# Nanobody designs against a CheW-like domain

The binder covered a patch of strands and neighbouring loops where hydrophobic side chains and exposed backbone lay among charged residues. The target was a CheW-like domain-containing protein from Pseudomonadota, and the binder was a nanobody (VHH). All structures and outcomes were computational predictions, not measurements.

Target sequence: MGSGKNLREFQMRLSERLRQAASAPPQSAHLGVQVGDRNLLVGLSEVGEIVALPGEITPVPLTHEWFRGLVNLRGSLYGVSDLARFEGRDATSMTKSTRLLAFAPRLGLQAAIVVDRMLGLQNDASLTEMEDEGATSGPAWLGRHWRDAEGRRWTELRLEELAGDERFLAVNR

Starting nanobody: QLQLVESGGGLVQAGGSMRLSCAASRNTFNFLVGWHRQAPGKQRELVAKIDFDITSYADSVKGRFTISRDNTKNTVYLQMNSLKVEDTAVYYCAAFDLSDKQDYWGQGTQVTVSS

Each design was made from, and compared with, the parent sequence, meaning the best one up to that point. Residues are numbered sequentially along each chain rather than by an antibody scheme.

1. Basically, D103N left predicted binding where it was. In CDR3, Asp103 had hydrogen-bonded to target Ser23 and rested against Ser23 and Ala24, whereas the neutral Asn103 only grazed target Ser23 and Pro25. Elsewhere, binder Asp53 gained a salt bridge to target Arg99, which may have offset the loss. The change was not kept.

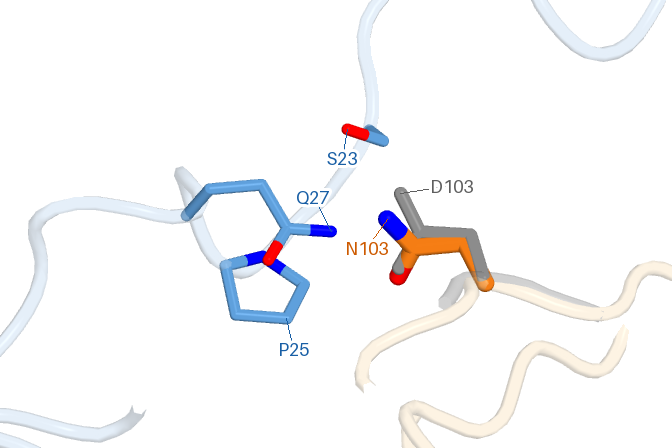
D103N beside target Ser23, Pro25 and Gln27, with the old side chain in gray, the new one in orange and target residues in blue. In every panel, a dashed line is a polar contact in that particular model; a bond that most other predictions lack is treated as absent in the text.

2. With N30L+L98Q+K101F+D103Y, predicted binding weakened. In the parent sequence, Asn30 in CDR1 and Lys101 in CDR3 had hydrogen-bonded to the target backbone at Ile50 and Val47, respectively. Binder Asp103 had bonded to target Ser23, while Leu98 hardly reached the surface. The variant could not be placed reliably on the target. Replacing hydrogen-bonding residues with bulky, largely nonpolar ones was a plausible cause, but no single change could be blamed.

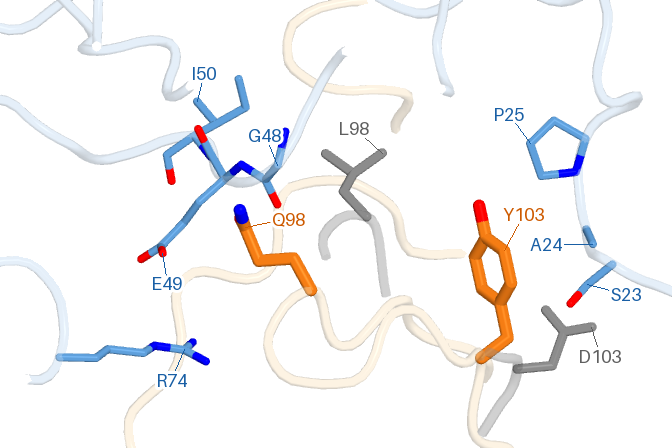
D103Y and L98Q with target Ser23, Ala24, Gly48 and Ile50.

3. When F52W was applied, the hold on the target was expected to weaken. Phe52 in CDR2 had nestled against a hydrophobic cluster formed by target Leu31, Ile50 and Met118. Tryptophan is also aromatic, but its double ring may have been too large for that site. No dependable complex emerged to confirm this, and Phe52 stayed.

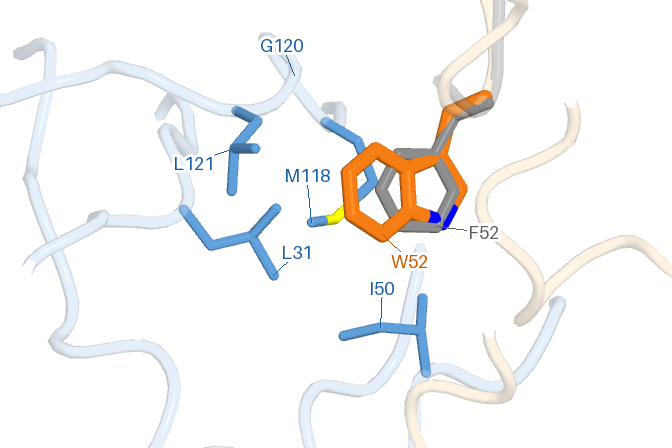
F52W beside target Leu31, Ile50 and Met118.

4. F29Y+N30T+F96I+D103R pushed predicted binding sharply downward. In CDR1, Phe29 had touched target Ala52, and Asn30 had lain against target Glu49 and Ile50. In CDR3, Phe96 and Asp103 had covered the target stretch from Ser23 to Pro25. The design thus disturbed two parts of the interface at once, and its position was too uncertain to show which mattered more. The starting nanobody remained the parent sequence.

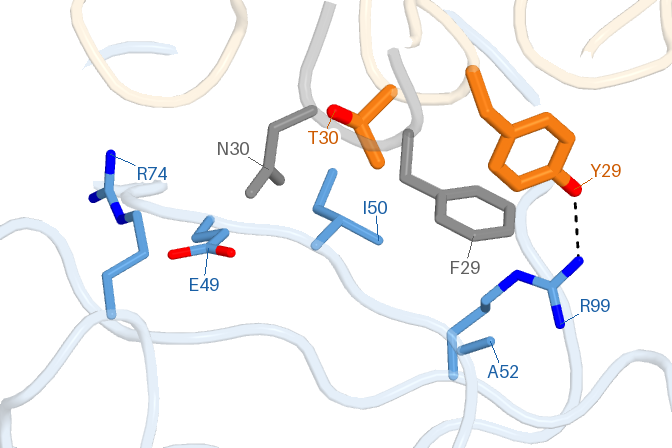
F29Y and N30T near target Glu49, Ile50 and Ala52.

5. With S99R, modelled binding improved. Ser99 in CDR3 had only brushed target Gly48. The longer, positive arginine formed a salt bridge with target Glu49, which probably outweighed lying against the like-charged target Arg74.

   The nanobody also shifted. Its Asp51 met target Gly120, its Asp53 paired with the target's own Arg99, and its Phe96 traded target Ala24 for Leu44. Binder Arg26 no longer sat close to target Arg74. These adjustments may have contributed too, and the design became the parent sequence.

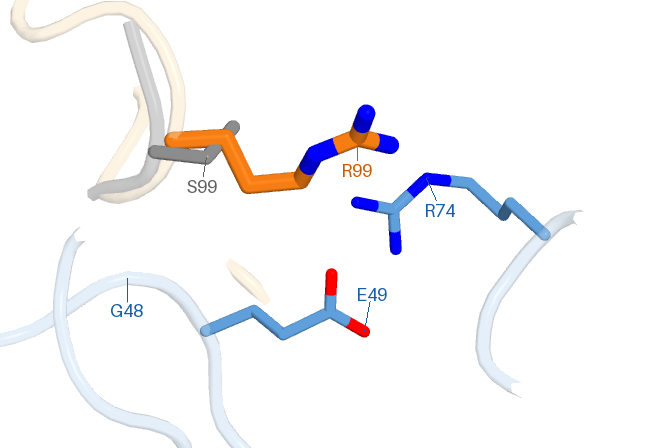
S99R beside target Gly48, Glu49 and Arg74.

6. When F29R was applied, binding was predicted to weaken. By this stage, binder Phe29 lay across target Ile50, Val51, Ala52 and Arg99, but arginine in its place found no lasting contact. A positive side chain probably suited neither the nonpolar patch nor the target arginine beside it. The change was dropped.

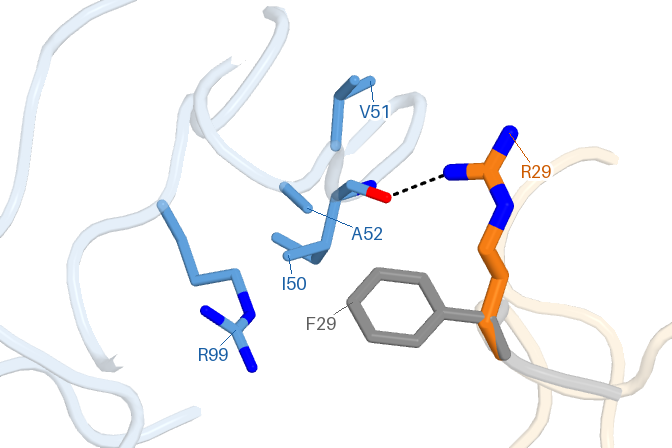
F29R near target Ile50, Val51, Ala52 and Arg99.

7. D103N, now on the S99R background, pushed predicted binding upward. Binder Asp103 had hydrogen-bonded to target Ser23 and the backbone of Ala24, while Asn103 simply rested on Ala24, so the contacts did not explain the gain. The same change had made little difference in design 1, suggesting that its value depended on the surrounding sequence or the shifted pose. It was carried forward.

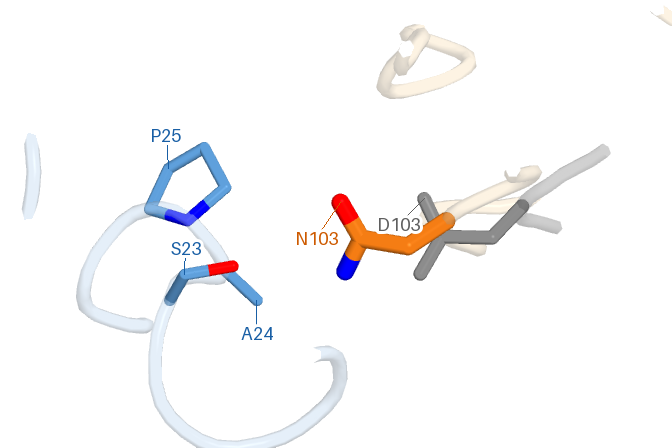
D103N beside target Ser23, Ala24 and Pro25.

8. With N30K, computed binding weakened greatly. Binder Asn30 had fitted against target Glu49 and Ile50 and hydrogen-bonded to the Ile50 backbone. Although lysine could in principle pair with the glutamate, the variant had no convincing placement on the target. The site seemed to need the short reach and bonding geometry of an amide more than a complementary charge, and Asn30 was retained.

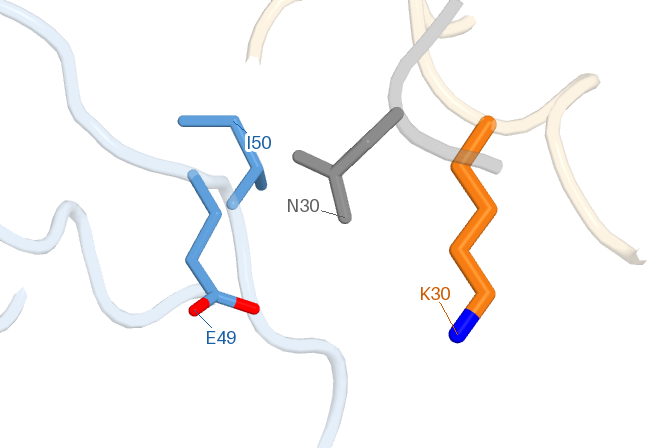
N30K next to target Glu49 and Ile50.

9. When L32I was applied, the hold on the target was expected to strengthen. Both leucine and isoleucine at this CDR1 position leaned on target Leu121. Elsewhere, binder Arg99 stopped pressing against target Arg74, although the charges stayed near each other. A better fit from isoleucine's branching, or less crowding of the arginines, could have accounted for the gain. Ile32 joined the parent sequence.

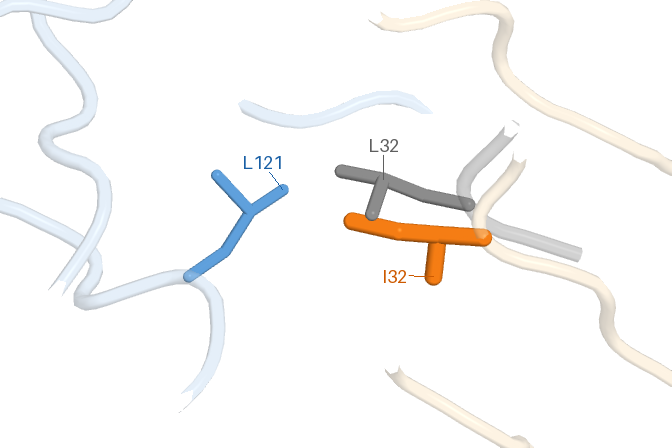
L32I next to target Leu121.

10. F29N+N30M+I32V+K101L drove predicted binding far downward. The changes shrank the nonpolar side chains at binder positions 29 and 32 and replaced Asn30 and Lys101, which had both bonded to the target backbone. The complex was too uncertain for new contacts to be read. The result agreed with the sensitivity of Asn30 in design 8 without isolating it, and the design was discarded.

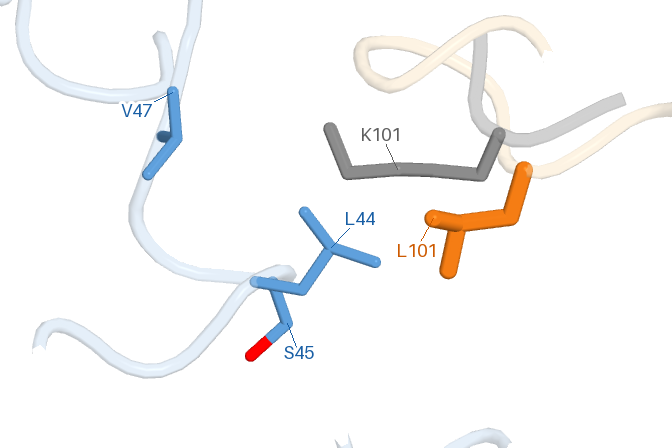
K101L near target Leu44, Ser45 and Val47.

11. With L98I, predicted binding held steady. Leu98 in CDR3 had skimmed target Leu44, Val47, Gly48 and Ile50. Isoleucine settled more firmly on Ile50, and the intermittent salt bridge between binder Asp53 and target Arg99 reappeared. These added contacts brought no clear benefit, so the parent sequence kept Leu98.

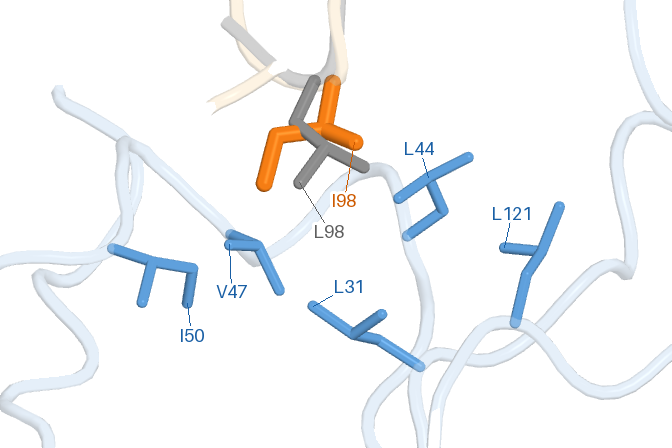
L98I among target Leu44, Val47 and Ile50.

12. When F29L+F31L+D53E+D100T was applied, modelled binding strengthened. Binder Leu29 kept the nonpolar contact with target Val51 and Ala52 but gave up Ile50 and Arg99. In CDR2, Glu53 lightly touched target Ser97, Arg99 and Arg117, where aspartate had only grazed Arg99. Binder positions 31 and 100 had no stable contact before or after. The longer acid may have suited that positive patch, though the credit could not be assigned. All four changes were carried forward.

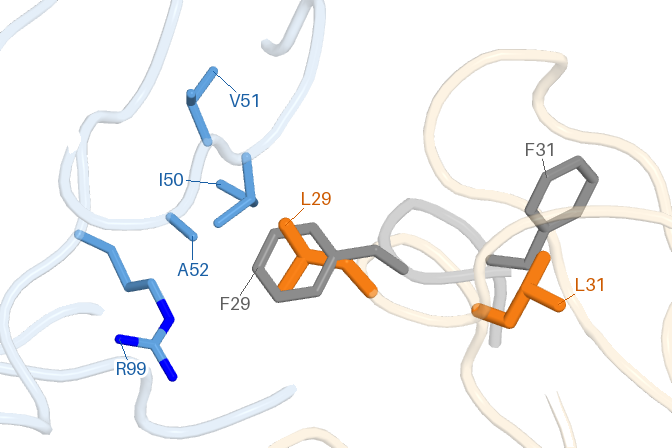
F29L and F31L with target Ile50, Val51, Ala52 and Arg99.

13. F52L+E53D+R99K+N103S sent predicted binding steeply downward. Binder Leu52 still met target Met118 but lost Ile50, and Ser103 lost the faint contact with target Ala24. Binder Lys99 sat much as arginine had, against target Glu49 and near Arg74. Binder Asp53 regained its salt bridge to target Arg99, yet that did not rescue the design. Poorer coverage of the hydrophobic cluster was one possible cause, and none of the changes was kept.

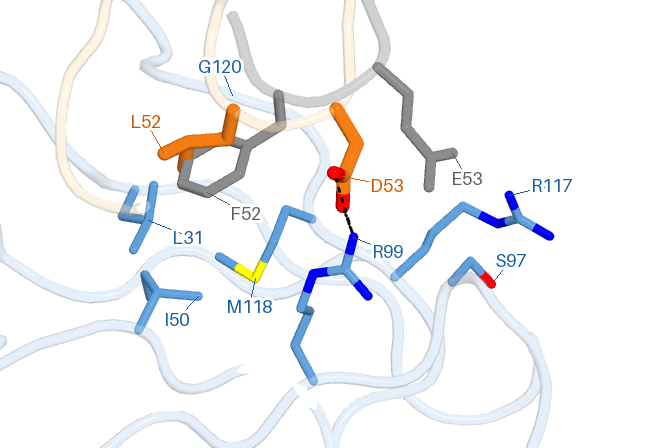
F52L and E53D near target Ile50, Arg99, Arg117 and Met118.

14. With K101V, predicted binding weakened severely. Binder Lys101 had lain along target Leu44 and hydrogen-bonded to the backbone of Val47. Valine lost both interactions and touched target Ala24 and Pro25 instead. Lysine offers a long nonpolar stem with a hydrogen-bond donor at its tip, a combination that a short, branched side chain apparently could not replace. Lys101 stayed.

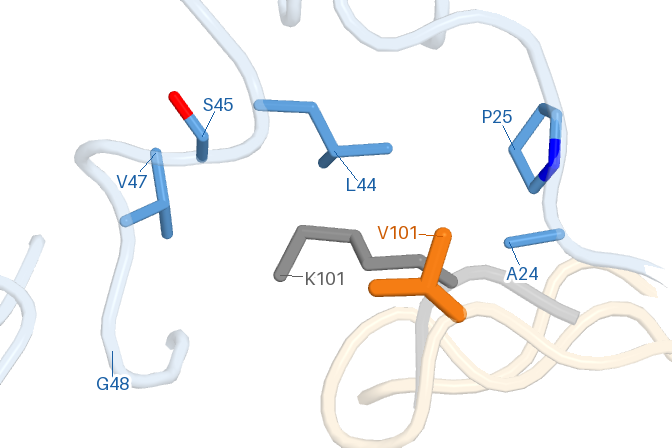
K101V with target Ala24, Pro25, Leu44 and Val47.

15. When F52V+I54Y+F96M+Y104Q was applied, binding was expected to be far weaker. Binder Val52 kept target Met118 but lost Ile50, while Met96 kept target Leu44 but lost Pro25. Binder Tyr54 extended isoleucine's contact with target Leu119 to Gly120, and position 104 had no steady partner in either form. Removing the two phenylalanine rings may have cost more than the tyrosine added. The parent sequence was unchanged.

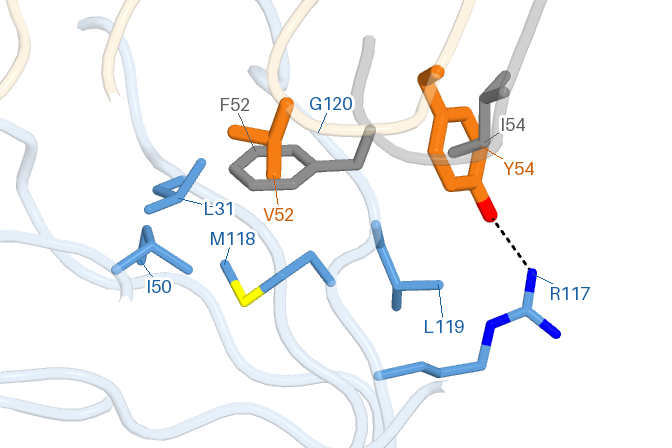
F52V and I54Y beside target Ile50, Met118, Leu119 and Gly120.

16. Basically, L29Q+D51E+F52Y+R99K pushed computed binding a long way down. Binder Gln29 exchanged nonpolar contact with target Val51 and Ala52 for a hydrogen bond to the Ile50 backbone. Binder Glu51, Tyr52 and Lys99 all retained their predecessors' partners. The lost contact at position 29 was the visible difference, but a new hydroxyl beside the hydrophobic cluster, or either of the other changes, could also have mattered. The design was set aside.

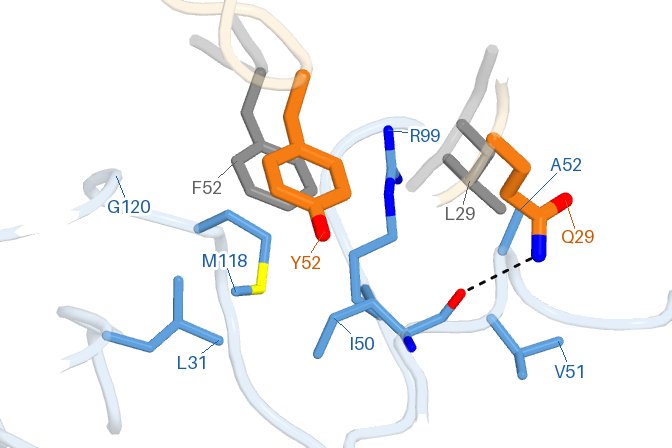
F52Y and L29Q near target Ile50, Val51, Ala52 and Met118.

## The best design and what the predictions favoured

Design 12 was the best overall, carrying F29L+F31L+L32I+D53E+S99R+D100T+D103N relative to the start. Its predicted binding was far better than that of the starting nanobody, and its interface was modelled with confidence.

Final sequence: QLQLVESGGGLVQAGGSMRLSCAASRNTLNLIVGWHRQAPGKQRELVAKIDFEITSYADSVKGRFTISRDNTKNTVYLQMNSLKVEDTAVYYCAAFDLRTKQNYWGQGTQVTVSS

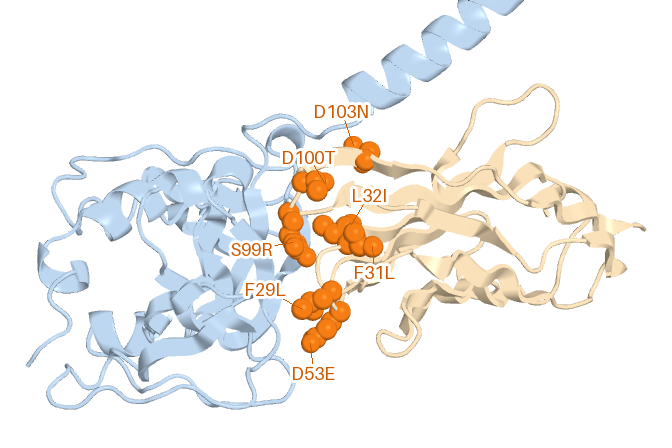
The final complex, with the target in pale blue, the binder in pale orange and side chains that differ from the start as orange spheres.

The predictions favoured hydrophobic side chains of the right size and shape. Binder Phe52 covered target Ile50 and Met118, Leu29 covered target Val51 and Ala52, and Ile32 met target Leu121. Binder Ile54 on target Leu119 and binder Phe96 on target Pro25 and Leu44 completed this surface, though neither was varied alone.

They also favoured polar residues that reached the target backbone: binder Asn30 to Ile50, Lys101 to Val47 and, less directly tested, Asp51 to Leu121. Arginine was preferred over serine at binder position 99, facing target Glu49, and asparagine over aspartate at 103 once that arginine was present.

Single changes argued against arginine at binder position 29, lysine at 30, tryptophan at 52 and valine at 101. Combined changes suggested, less firmly, avoiding a polar residue at 29 or a smaller side chain at 52, even when a new salt bridge or hydrogen bond came with it.